Mutations in a nanobody modelled against a DUF5348 protein

The starting design was a 122-residue nanobody that sat across strands and loops of a DUF5348 domain-containing protein from Eubacteriales. All structures and outcomes here are predictions from models, untested in the laboratory.

Target sequence: MVKKKGVLCYDRESGRYDIYFGNGSYYGGLHCGDCFDVEMDGDWVPVRIEMNDDWYLVGVPKVRLDGLTVRADWYE

Starting nanobody: DVQLVESGGGLVQPGGSLRLSCAASGFTTDDYLMGWFRQAPGKEREFIGAIIWLVGKAFYAVSEKGRFTISRDNSKNTLYLQMNSLRPEDTAVYYCAARDLTDLDNKDYDYWGQGTLVTVSS

Folding the sequences together gives this model.
Amino acid sequence: MVKKKGVLCYDRESGRYDIYFGNGSYYGGLHCGDCFDVEMDGDWVPVRIEMNDDWYLVGVPKVRLDGLTVRADWYE
Amino acid sequence: DVQLVESGGGLVQPGGSLRLSCAASGFTTDDYLMGWFRQAPGKEREFIGAIIWLVGKAFYAVSEKGRFTISRDNSKNTLYLQMNSLRPEDTAVYYCAARDLTDLDNKDYDYWGQGTLVTVSS
Repeated sequence: MVKKKGVLCYDRESGRYDIYFGNGSYYGGLHCGDCFDVEMDGDWVPVRIEMNDDWYLVGVPKVRLDGLTVRADWYE
Repeated sequence: DVQLVESGGGLVQPGGSLRLSCAASGFTTDDYLMGWFRQAPGKEREFIGAIIWLVGKAFYAVSEKGRFTISRDNSKNTLYLQMNSLRPEDTAVYYCAARDLTDLDNKDYDYWGQGTLVTVSS
């Protein structure tokens, strides 16, 4: 497993955030309890995504999720 | 020379529809996230949504309630925003922007258009 960088994006058809890794590949839809890292001011901060009325990240102060640079475990 | 040129803005009645266009030139869009933003008077710039150009999949701000649809025409290097059921609170300057997906450490959009004004009023 390696950590792969991507962009956090909201898929309104599924109602879930997803990660686009580039080159046509996606995480495949995030679920509550999924963990990954968020880039914050040059540092990687571990977070867990959850949903309670809105999607949010446990591990960082409240932030707009759309477009955040993230990295997640990738099976290669 | 990189240019993003928005068009299609104007005055529209509440409940109406409008399609905005953003013509891109001077760069290859394939590796870009192409987005729509808006800024109403006295408010901060607001993300509407974006399209991953290579695959043609759009995604939207979680607050967007399904009235707006983003698409692109690869043969014309043109990004579109279809806006339906327009309301007075949609009045804003609408911008298109491009973010390089080959440099994911940079969260900023590198290129911006000058904007097109949409006014929703009776």

Residues are numbered sequentially along each chain, not by an antibody scheme. The binder's CDR2 loop lay against target Tyr20, Asn23 and Tyr26 and reached Cys9 to Asp11. Its CDR3 met target Lys5, Glu39, Gly67 and Thr69, while framework residues touched Tyr10, Arg12 and Asp66. Each step was compared with the parent sequence, meaning the best design up to that point.

The first step combined V55Y and F59I and gave a large predicted loss. Binder Val55 had only grazed target Gly24 and Tyr26, whereas Phe59 had rested against Cys9 and Tyr10. The variant could not be placed reliably, and the effects of adding one ring and removing another could not be separated.

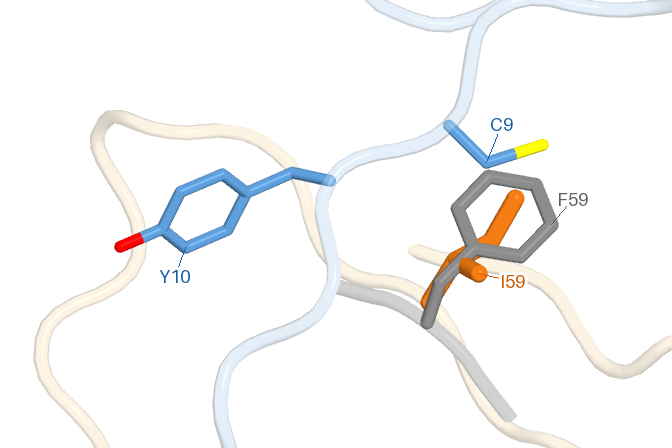
F59I beside target Cys9 and Tyr10, with the old side chain gray, the new one orange and target residues blue. Here and below, any dashes link polar atoms that lie close in one sampled model; some don't hold up in repeat predictions, and the text doesn't count them.

K57G produced a predicted loss. Binder Lys57 had formed a salt bridge with target Asp11 and lain against Tyr26. Glycine, with no side chain, gave up the charge pair and hardly reached the ring, which probably explains the cost.

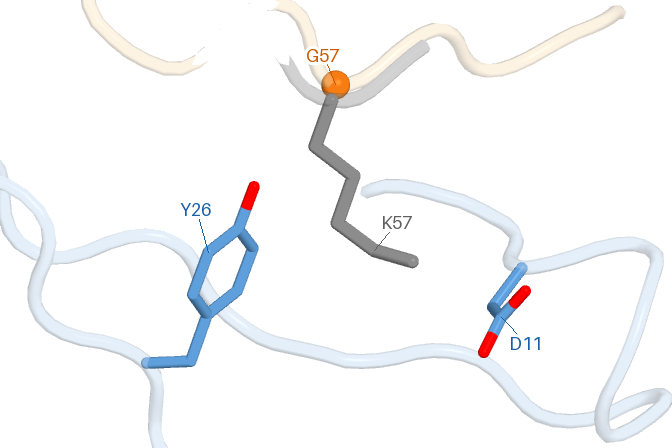
K57G near target Asp11 and Tyr26.

In CDR3, L104H brought a predicted loss. Binder Leu104 had contacted target Lys5 and Gly6 while its backbone hydrogen-bonded to Thr69. Histidine kept only the Lys5 contact, suggesting that its rigid ring seated the loop less well.

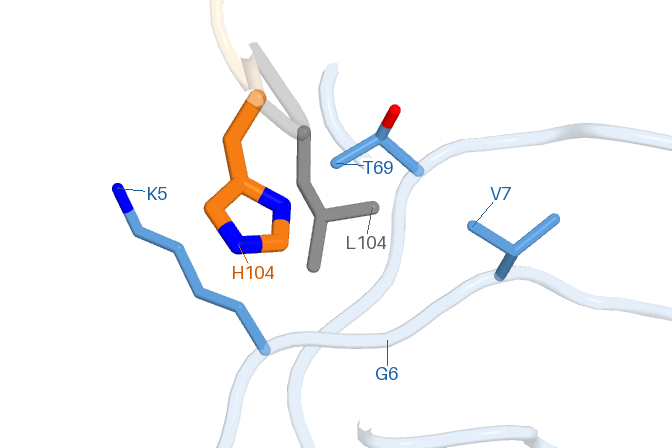
L104H with target Lys5, Gly6, Val7 and Thr69.

Pairing L104V with D105E also led to a predicted loss. Valine preserved the leucine's contacts and added target Val7, and glutamate retained the salt bridge from binder position 105 to target Lys5. However, binder Arg99 lost its hydrogen bond to target Thr69, a possible cause that could not be assigned to either mutation.

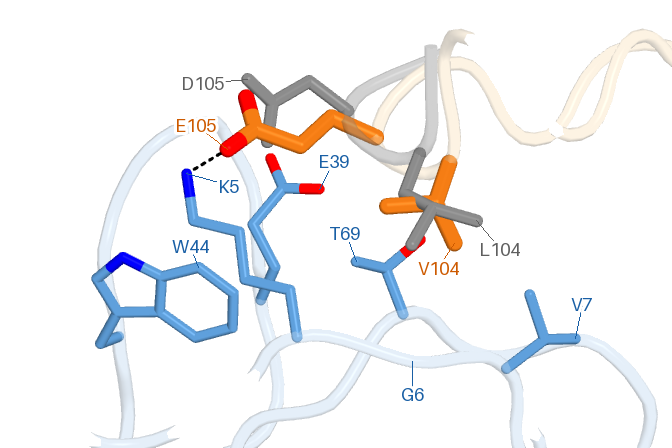
L104V and D105E among target Lys5, Gly6, Val7, Glu39, Trp44 and Thr69.

With K57I, the predicted loss was large, and no dependable binding arrangement emerged. Isoleucine cannot replace lysine's salt bridge to target Asp11. Since glycine also lacked that charge and cost less, the branched shape may have been a further burden beside target Tyr26.

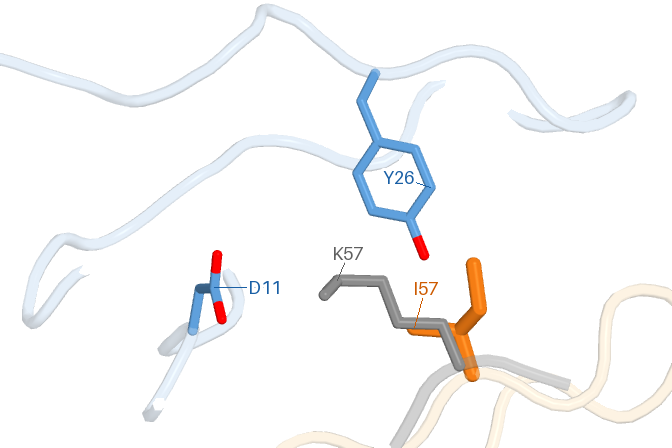
K57I beside target Asp11 and Tyr26.

V55L resulted in a predicted loss. The longer side chain turned valine's glancing contacts with target Gly24 and Tyr26 into closer ones and reached Tyr20, but binder Leu54 came away from target Asn23. The added packing may have come at its neighbour's expense.

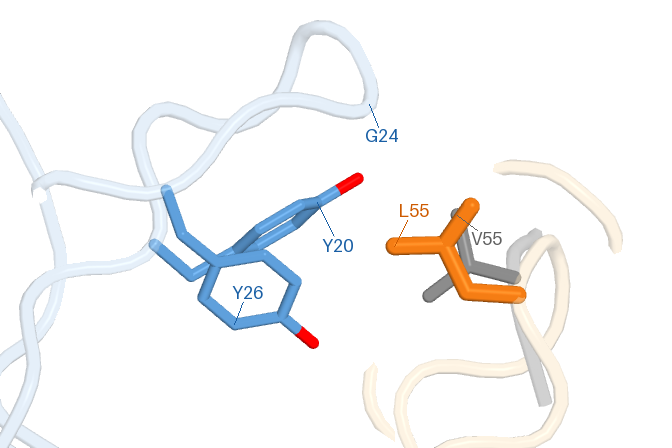
V55L with target Tyr20, Gly24 and Tyr26.

The next step, F59K, caused a large predicted loss and left the complex without a credible model. A flexible, charged chain was probably a poor substitute for the flat, nonpolar ring that had covered target Cys9 and Tyr10.

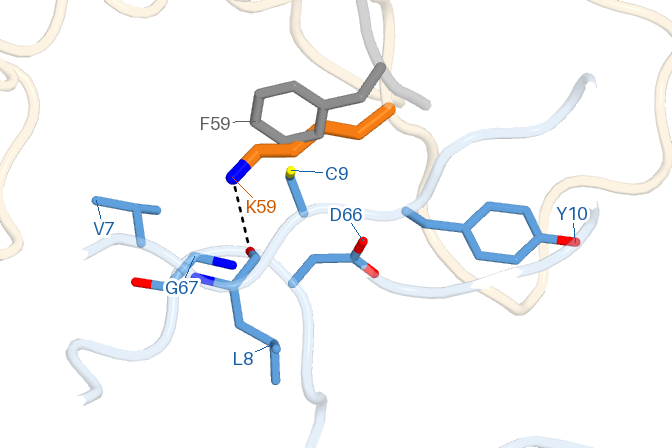
F59K near target Val7 to Tyr10, Asp66 and Gly67.

Together, I52L and R99L gave a large predicted loss. Binder Ile52 had leaned on target Tyr20 and Tyr26, and Arg99 had hydrogen-bonded to Thr69 and the Gly67 backbone. A leucine side chain cannot make those bonds, but with two mutations and no reliable structure, the cause remained open.

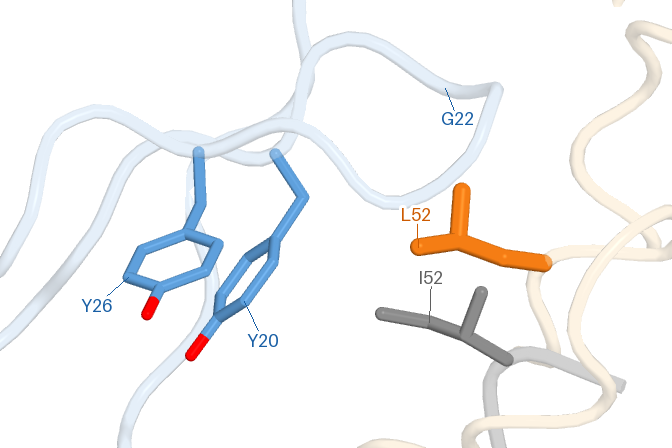
I52L beside target Tyr20, Gly22 and Tyr26.

R99K came out as a predicted loss. Lysine kept the charge but only brushed target Gly67 and Thr69, and the salt bridge from binder Glu64 to target Arg12 disappeared too. Arginine's reach and multiple hydrogen-bond donors apparently mattered beyond its charge.

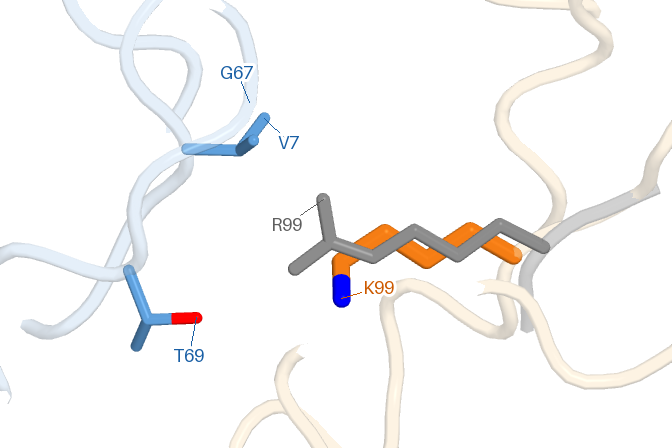
R99K with target Val7, Gly67 and Thr69.

For I52R with L104I, the outcome was a large predicted loss, with no trustworthy placement of the binder. Arginine may have been hard to accommodate against target Tyr20 and Tyr26, or isoleucine may have disturbed the loop at target Lys5 and Thr69. Neither was tested alone.

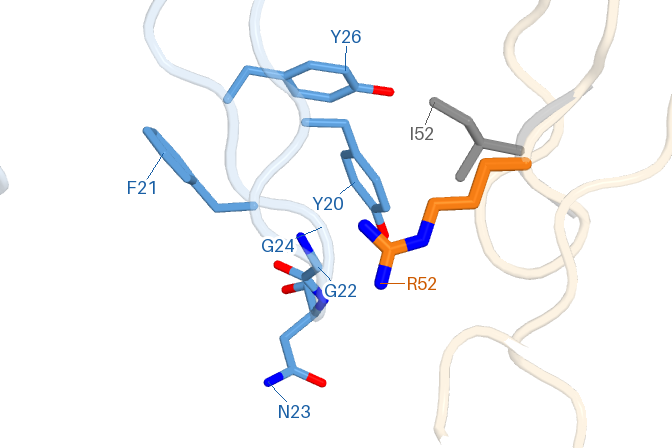
I52R, overlaid on the parent's pose, near target Tyr20 to Gly24 and Tyr26.

R99I led to a large predicted loss. The variant's contacts could not be established, but a short hydrocarbon side chain has no way to hydrogen-bond to target Gly67 or Thr69. Like the lysine result, this pointed to a need for arginine's polar tip.

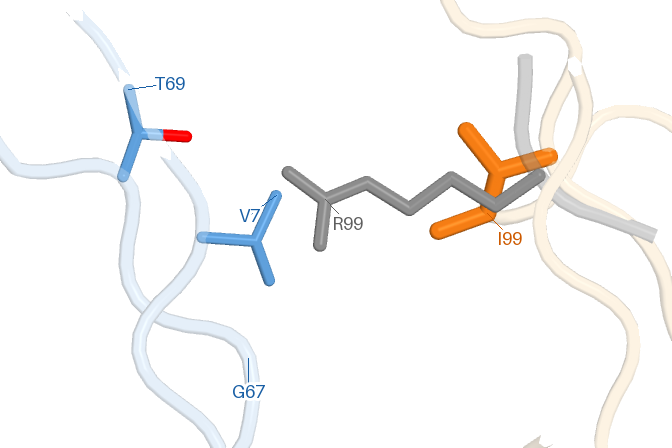
R99I, overlaid on the parent's pose, with target Val7, Gly67 and Thr69.

D105R yielded a predicted gain and was carried forward. The binder gave up its salt bridge to target Lys5, and the arginine only skimmed Glu39, while binder Leu104 picked up target Val7. A positive charge may have suited the surroundings of acidic Glu39 better, although the contacts alone did not clearly explain the gain.

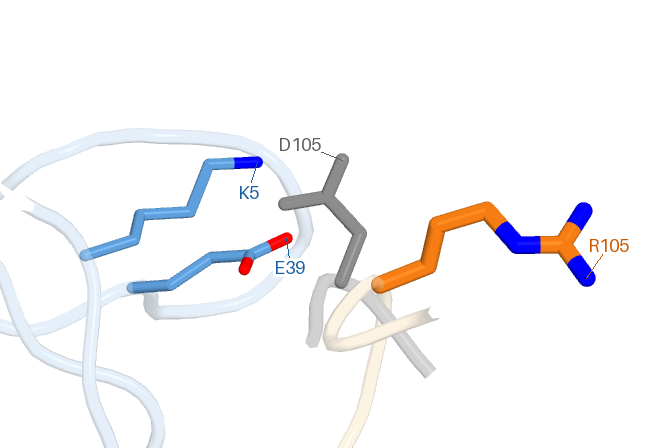
D105R with target Lys5 and Glu39.

On that background, L104T gave a predicted gain and entered the parent sequence. Threonine kept the contact with target Lys5 and the backbone bond to Thr69 but released Gly6 and Val7, and the binder shifted. Its Lys57 traded the salt bridge with target Asp11 for packing and a hydrogen bond with Tyr20, and its Phe59 reached Asp66. Binder Ile52 and Leu54 left target Tyr26 and Asn23, respectively. The benefit may have come from this wider reseating.

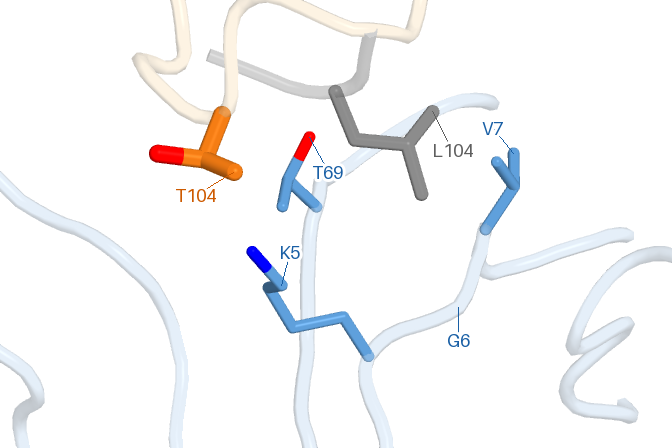
L104T beside target Lys5, Gly6, Val7 and Thr69.

R105K incurred a large predicted loss. Binder Arg105 by now lay against target Glu39, and lysine did likewise, so the local contacts offered no explanation. Farther away, binder Lys57 lost its hold on target Tyr20 and moved onto Tyr26, hinting that arginine helped maintain the shifted arrangement.

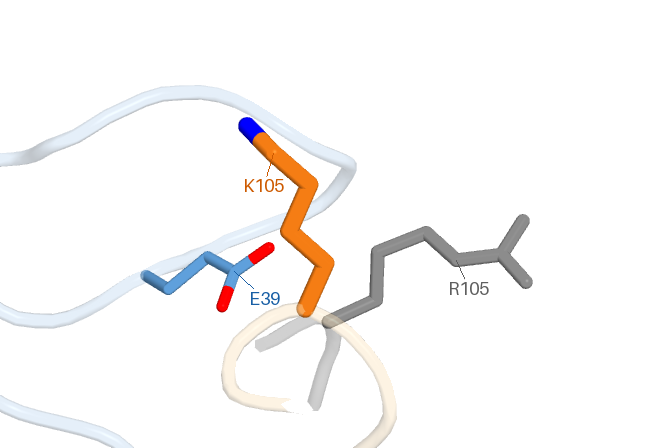
R105K next to target Glu39.

Combining V55I and T104N produced a predicted gain, and both were kept. Binder Val55 had been touching target Asn23, whereas isoleucine settled against Tyr20 and Gly24. Asn104 lacked threonine's backbone bond to target Thr69 but hydrogen-bonded to Lys5 and met Trp44, and the backbone of binder Leu101 also bonded to Lys5. Both the nonpolar packing and the new amide were plausible contributors, but neither was isolated.

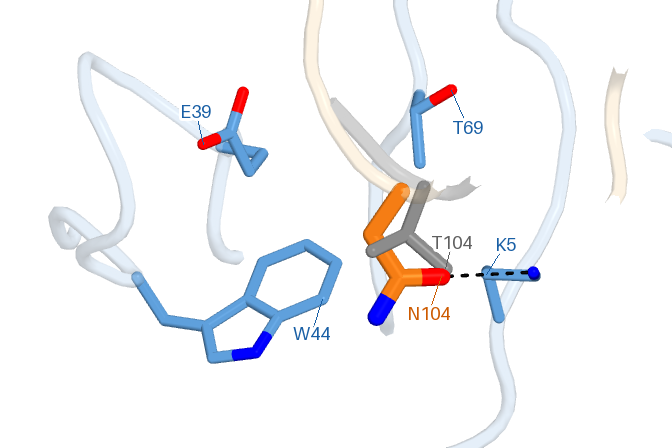
T104N among target Lys5, Glu39, Trp44 and Thr69.

F59I with R105Y gave a large predicted loss and no convincing complex. The step removed both the ring lying on target Cys9, Asp66 and Gly67 and the positive charge beside Glu39. Earlier single mutations had shown both binder positions to be sensitive, so either could have been responsible.

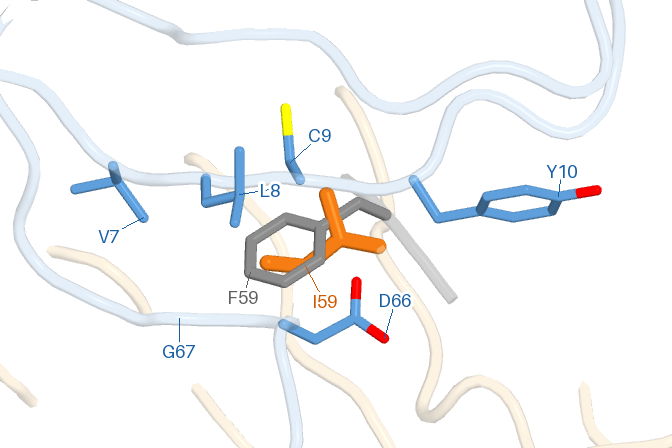
F59I near target Val7 to Tyr10, Asp66 and Gly67.

L54Y brought a large predicted loss, leaving the binder's position uncertain. Its Leu54 had scarcely reached target Gly22, so lost contacts did not account for the result. The bulkier ring may have crowded that target loop or altered the shape of CDR2.

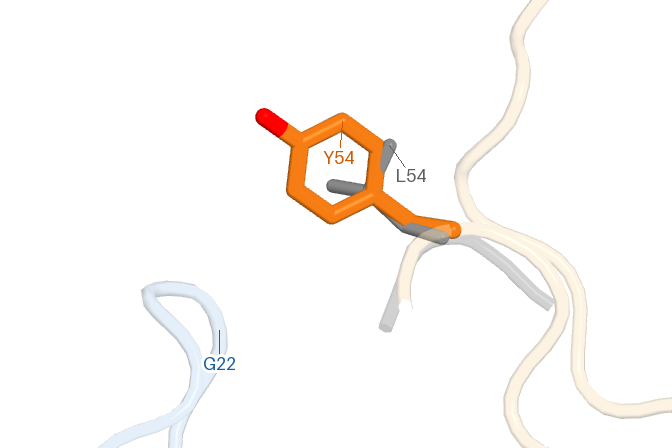
L54Y, overlaid on the parent's pose, beside target Gly22.

The best design overall carried V55I, L104N (by way of threonine) and D105R. It represented a large predicted gain over the start, and its interface was modelled with confidence.

Final nanobody: DVQLVESGGGLVQPGGSLRLSCAASGFTTDDYLMGWFRQAPGKEREFIGAIIWLIGKAFYAVSEKGRFTISRDNSKNTLYLQMNSLRPEDTAVYYCAARDLTDNRNKDYDYWGQGTLVTVSS

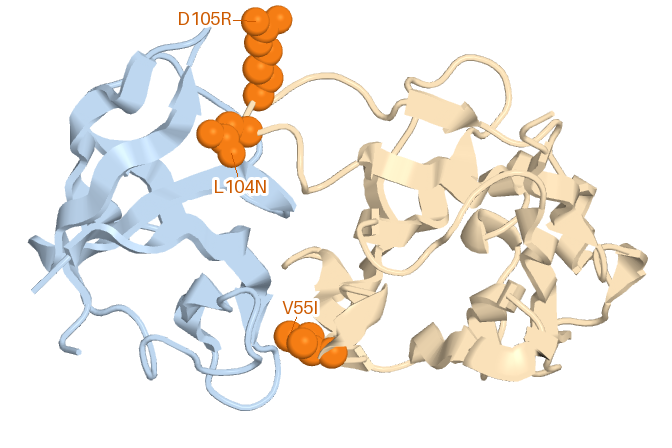
The final complex, with the target pale blue, the binder pale orange and side chains that differ from the start as orange spheres.

For this target, the predictions favored an aromatic binder Phe59 over target Cys9, Asp66 and Gly67, and binder Arg99 donating hydrogen bonds to Gly67 and Thr69. They preferred a long, polar Lys57 at target Tyr20, and arginine at 105 beside target Glu39, where aspartate and lysine did worse. Nonpolar Ile55 at target Tyr20 and polar Asn104 at Lys5 and Trp44 were favored as a pair. Binder Asn106 bonded to target Glu39 and Thr69, and the framework contributed Phe47 against target Arg64 and Asp66 and a salt bridge from Glu64 to Arg12, though none of these positions was varied.

The predictions disfavored removing the ring at binder position 59, glycine or isoleucine at 57, isoleucine at 99, tyrosine at 54, leucine at 55 and histidine at 104. They also argued against treating lysine as interchangeable with arginine, or assuming that extra contacts at one position improve the interface as a whole.